Q: What surface does this minibinder cover on its target, an HPt domain-containing protein from Rhodocyclales?

Target sequence: MADIPEHELEETRAALAPTLEATAAILPWVATPRKARFDPKLNERWIAANKRLAAAWSERHGDGSDNIRPAVFGLYTIAIETADANCLRLGEALASAADRLEDDALSPRLIAAMSAAIECLSEADGLEHPAFPERADHFAGRLEACAKATKSDERSAVLDQLFVDEASEQIQLMHDALATLPPDAYALTTEALKLAQQAELLEIWGVMHLARQLSECITRNAADLDNAAVRMEIQNRLEALSTTVATVNR

Starting binder: MRFSPRDFGRLERRLRKILSLLSQFERRYAGLSFSELSPRQRREYEYLRQRLKHHARRYRRFRRAAR

A: Its two helices cover a hydrophobic patch formed by target V158, L159, L162, F163, L201 and L202, bordered by acidic D153, D165, E166, E169 and E203. All structures and binding effects here are computed, not measured in a laboratory.

Q: In the first trial, does R6A leave the binder with less affinity?

A: No, predicted affinity is about the same. The pose shifts, but neither arginine nor alanine at this first-helix position makes a lasting target contact. The starting binder remains the working design.

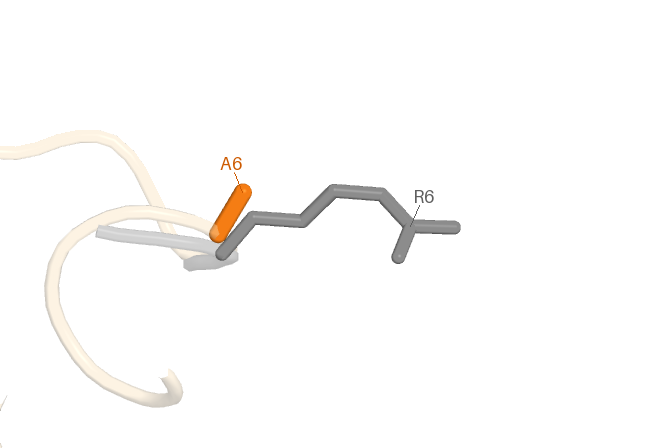
R6A, with no target residue nearby; close-ups show old side chains in gray, new ones in orange and target residues in blue. Only one of the repeated predictions is pictured each time, with dashes for its possible hydrogen bonds; the description keeps to bonds found in a majority of the models.

Q: How does E36H with R51N rate?

A: Harmful, most likely, and the variant cannot be placed reliably. Binder E36, in the loop, has no stable contact, whereas R51 on the second helix pairs with target E166 and rests against Q198. Short, neutral asparagine cannot form that salt bridge, making it the likelier cause, though the pair is not separated.

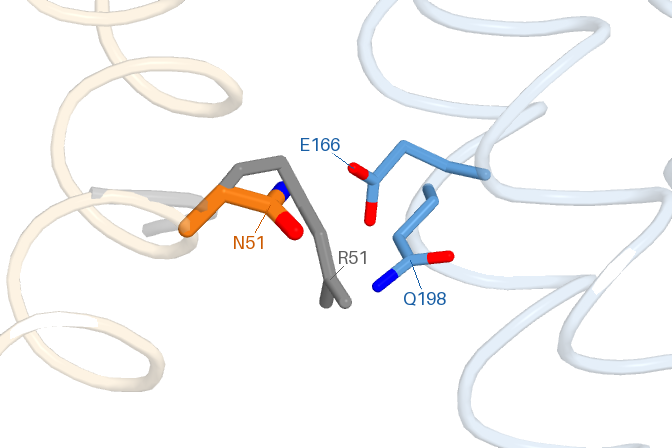
R51N on the earlier pose, with target E166 and Q198.

Q: Does A30K improve affinity?

A: No, predicted affinity drops and the placement becomes uncertain. This loop alanine has no lasting target contact to lose, so the contacts do not explain it.

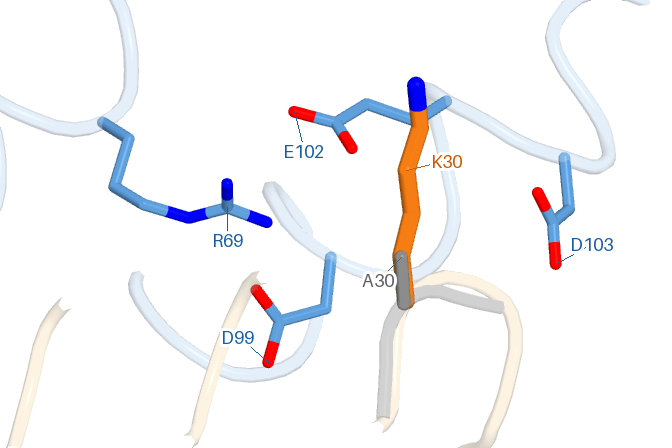
A30K on the earlier pose, with target R69, D99, E102 and D103.

Q: Does R49N bind more tightly than the working design?

A: No, modelled binding is essentially unchanged, though the pose differs. On the second helix, the arginine holds no steady contact and the asparagine only grazes target T12. It is not kept.

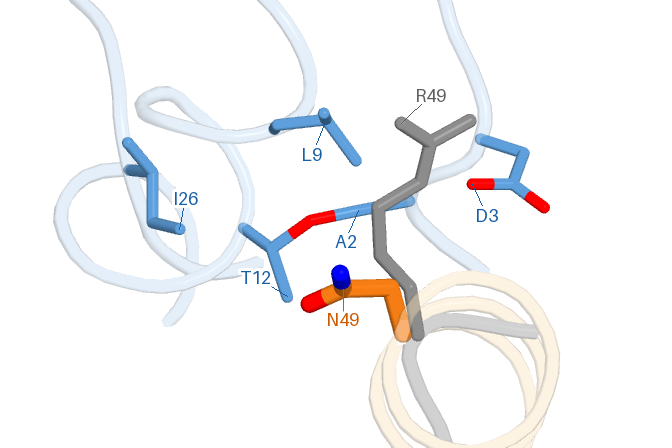
R49N, with target A2, D3, L9, T12 and I26.

Q: Briefly, K17V and binding?

A: It improves predicted binding. The first helix gives up a salt bridge to target D165, and the valine just brushes V158 in a different pose. So light a touch hardly explains the gain; a small hydrophobic side chain may permit a better overall fit. K17V enters the working design.

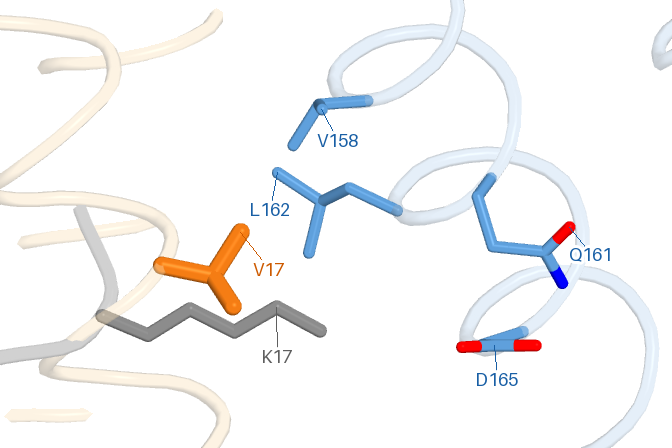
K17V, with target V158, Q161, L162 and D165.

Q: Does R43A with K53R retain less affinity?

A: Yes, far less is predicted, with no dependable placement. On the second helix, binder R43 lies against target L201 and pairs with E203, while K53 has no stable contact. Alanine removes both reach and charge, so it is the more plausible culprit, but neither substitution is tested alone.

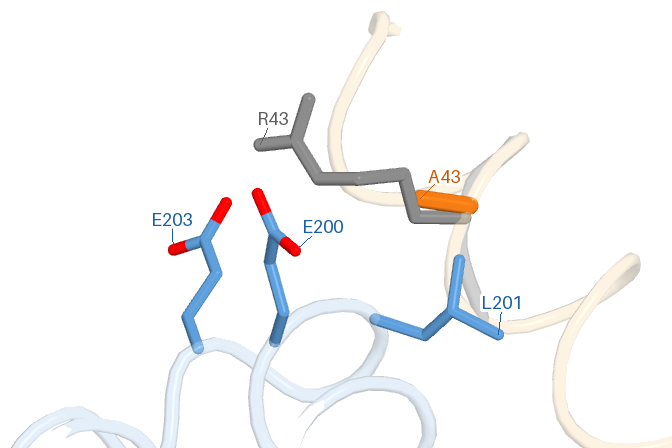
R43A on the earlier pose, with target E200, L201 and E203.

Q: How would you rate S33A with Y59F?

A: Neutral, most likely. Each removes a hydroxyl, one from the loop and one from the second helix. The pose shifts, but neither position steadily engages the target before or after. The pair is dropped.

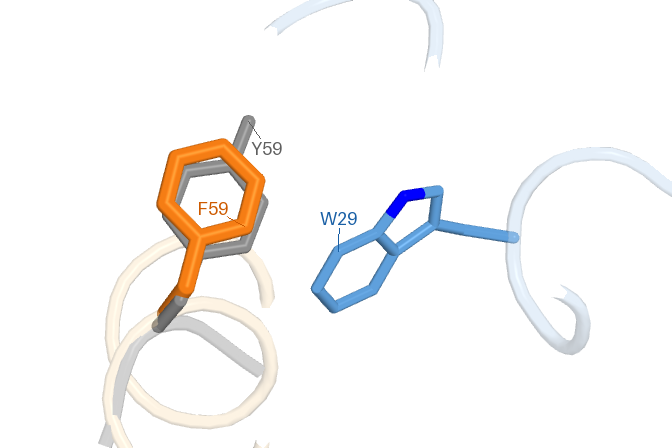
Y59F, with target W29.

Q: Is affinity improved by E26D with R51N?

A: No, computed affinity falls sharply and the pose is unreliable. Binder E26, on the first helix, has no lasting contact, while R51 again loses the charge that pairs with target E166. Two setbacks sharing R51N suggest the arginine matters, without isolating it.

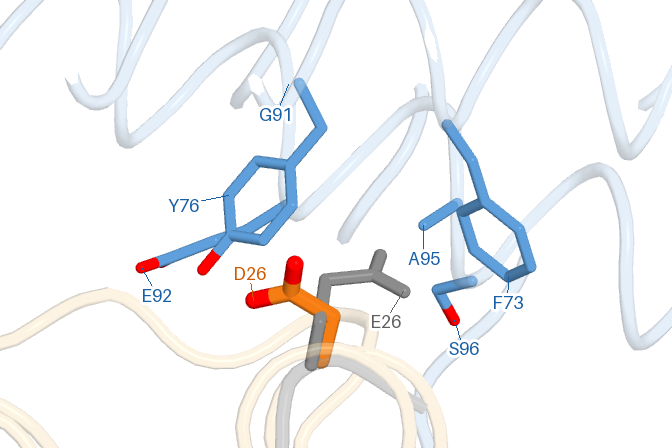
E26D on the earlier pose, with target residues including Y76 and E92.

Q: Does F25I with E44Q bind more tightly?

A: Yes, far more tightly in the prediction. Position 25, on the first helix, has no steady contact either way. On the second helix, binder E44 lies against target L159; glutamine keeps that contact, adds L202 and hydrogen-bonds to the D153 backbone. A neutral amide that can donate a hydrogen bond plausibly suits this leucine-lined, acid-rimmed spot better than a negative charge.

As the pose shifts, binder R16 meets target I80, binder S20 and S38 hydrogen-bond to target Y76 and D153 respectively, and binder R40 escapes the like charge of target R155. The credit belongs to the pair, and both join the working design.

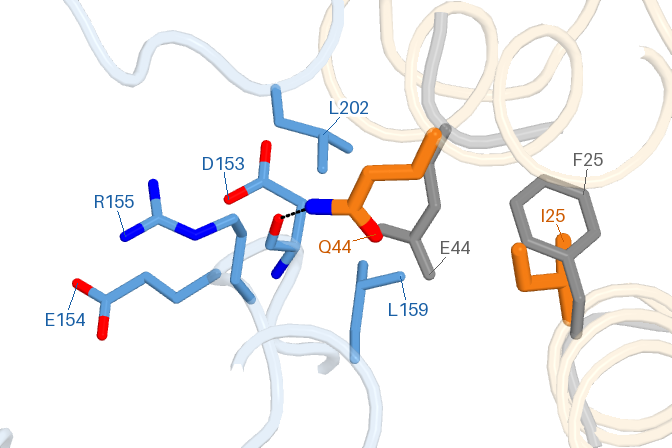
E44Q and F25I, with target D153, E154, R155, L159 and L202.

Q: What about R67A and binding?

A: No effect is predicted to speak of. The pose shifts, but the binder's terminal residue makes no sustained contact in either form. The arginine stays.

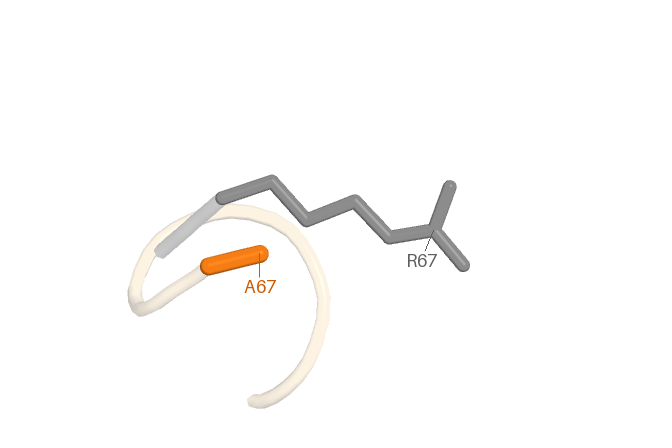
R67A, with no target residue close enough to draw.

Q: Does Q24E with E46T retain less affinity?

A: Yes, less is predicted. Binder Q24, on the first helix, hydrogen-bonds to target Y76, and glutamate loses that bond. Position 46, on the second helix, touches target L201 either way. The pose shifts, also separating binder R16, S20 and R27 from target I80, Y76 and E92 respectively. The losses cluster on the first helix, pointing toward Q24E.

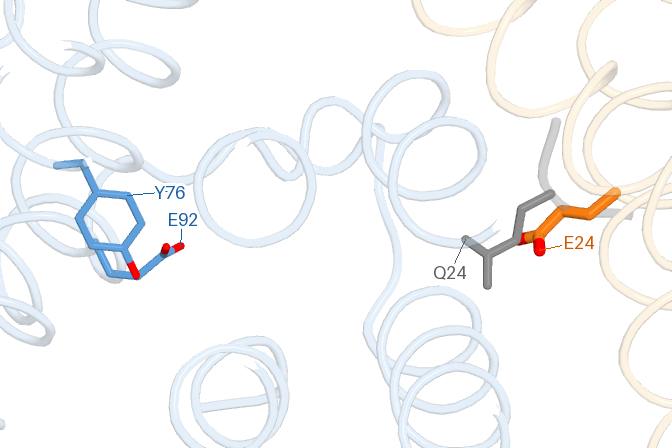
Q24E, with target Y76 and E92.

Q: How does Q41D rate?

A: Very harmful, by the prediction. Binder Q41, early in the second helix, rests against target D153, so aspartate puts two negative charges together. Repulsion probably drives the shift in pose. Binder R40 trades its salt bridge with D153 for a backbone hydrogen bond, and binder Q44 loses its bond to that backbone.

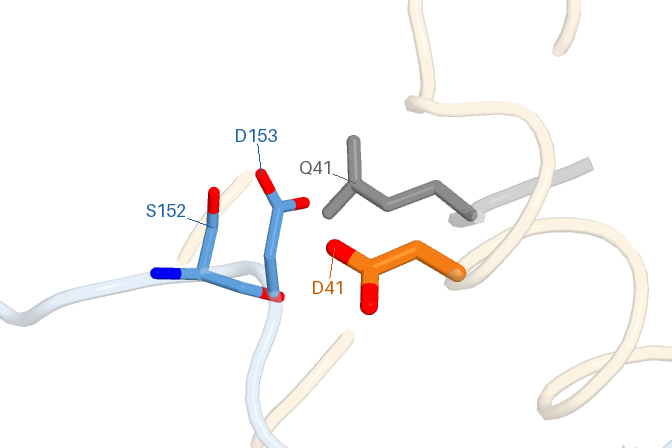
Q41D, with target S152 and D153.

Q: Does Q24E alone improve affinity?

A: No, predicted affinity drops steeply. The bond to target Y76 goes again, and the shifted pose also loses the contacts of binder R16 with target I80 and binder S20 with Y76. This substitution is enough to do the damage, perhaps because glutamate cannot donate a hydrogen bond and brings negative charge toward an acidic surface.

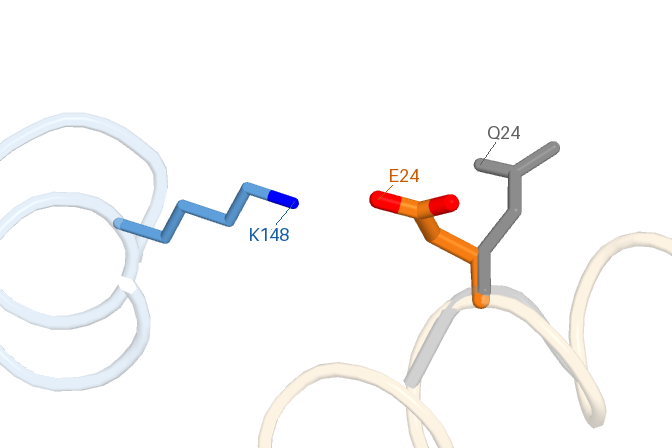
Q24E, with target K148.

Q: Does E46T alone bind more tightly?

A: No, computed binding is essentially unchanged. Threonine touches target L201 as glutamate does, and binder R49 gains a contact with target L9. The charge at position 46 seems dispensable, which supports blaming Q24E in the earlier pair. The working design keeps E46.

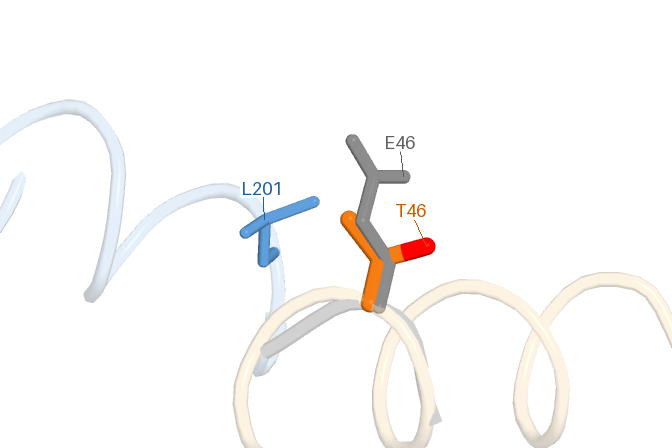
E46T, with target L201.

Q: Briefly, S4T with R14F and binding?

A: They greatly impair predicted binding. Position 4, near the binder's N-terminus, has no stable contact either way. Binder R14, on the first helix, lies against target L162 and E166 and forms salt bridges with E166 and E169. Phenylalanine keeps the packing and adds D165, but cannot pair with acids.

In the shifted pose, binder F34 and R40 gain contacts while binder R16, S20 and R27 lose theirs. The missing charge is the likely cause, though R14F is not isolated.

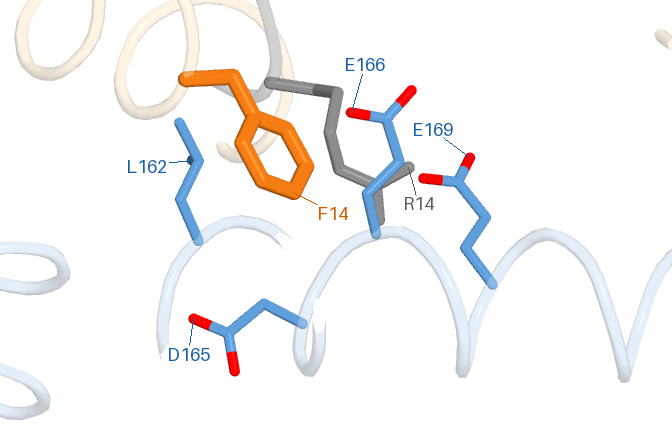
R14F, with target L162, D165, E166 and E169.

Q: Does S38T retain less affinity?

A: No, about the same is expected. Threonine preserves this loop position's hydrogen bond to target D153 and adds packing there. Either hydroxyl seems adequate, and serine stays.

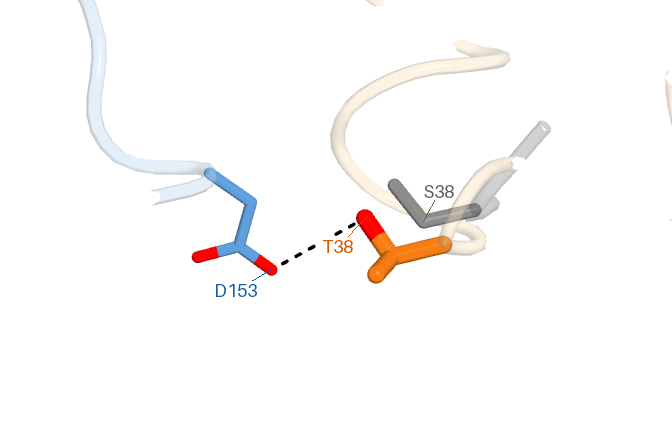
S38T, with target D153.

Q: How would you rate R40K with A56T?

A: Neutral, most likely. Both sit on the second helix. Lysine still touches target D153 and pairs with E203, while its other salt bridge moves from D153 to E154, so either positive side chain appears to serve. At position 56, threonine adds target I4 and L9 to alanine's contact with T12. The pair is not kept.

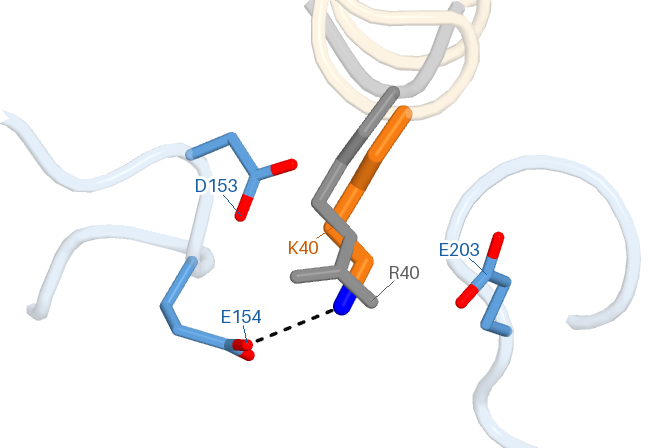
R40K, with target D153, E154 and E203.

Q: Which design is best overall?

A: The one carrying K17V, F25I and E44Q, predicted to bind far better than the start, with a confidently modelled interface.

Its sequence: MRFSPRDFGRLERRLRVILSLLSQIERRYAGLSFSELSPRQRRQYEYLRQRLKHHARRYRRFRRAAR

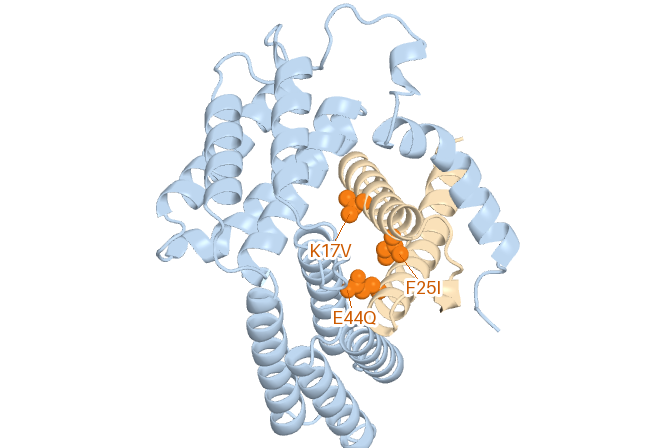
The whole final complex, with the target pale blue, the binder pale orange and the substituted side chains as orange spheres.

Q: What does this target want from a binder?

A: The predictions favor a hydrophobic center with positive and neutral polar side chains around it. Binder I18, L21, Y47 and L48 cover the patch around target L159 and L162, though no trial varies them. Valine is preferred to lysine at binder position 17, where it ends up against target I80.

At the acidic rim, they favor keeping binder R14 and R51 by target E166, R43 by L201, and a positive charge at binder position 40, although that evidence comes from paired substitutions. They also favor glutamine at binder position 24 for target Y76 and, near target D153, a hydroxyl at binder position 38 and glutamines at 41 and 44, the last supported only together with I25.

They argue against acids at binder positions 24 and 41, lysine at 30, and removing the rim arginines' charge. Extra contacts alone bring no clear predicted gain.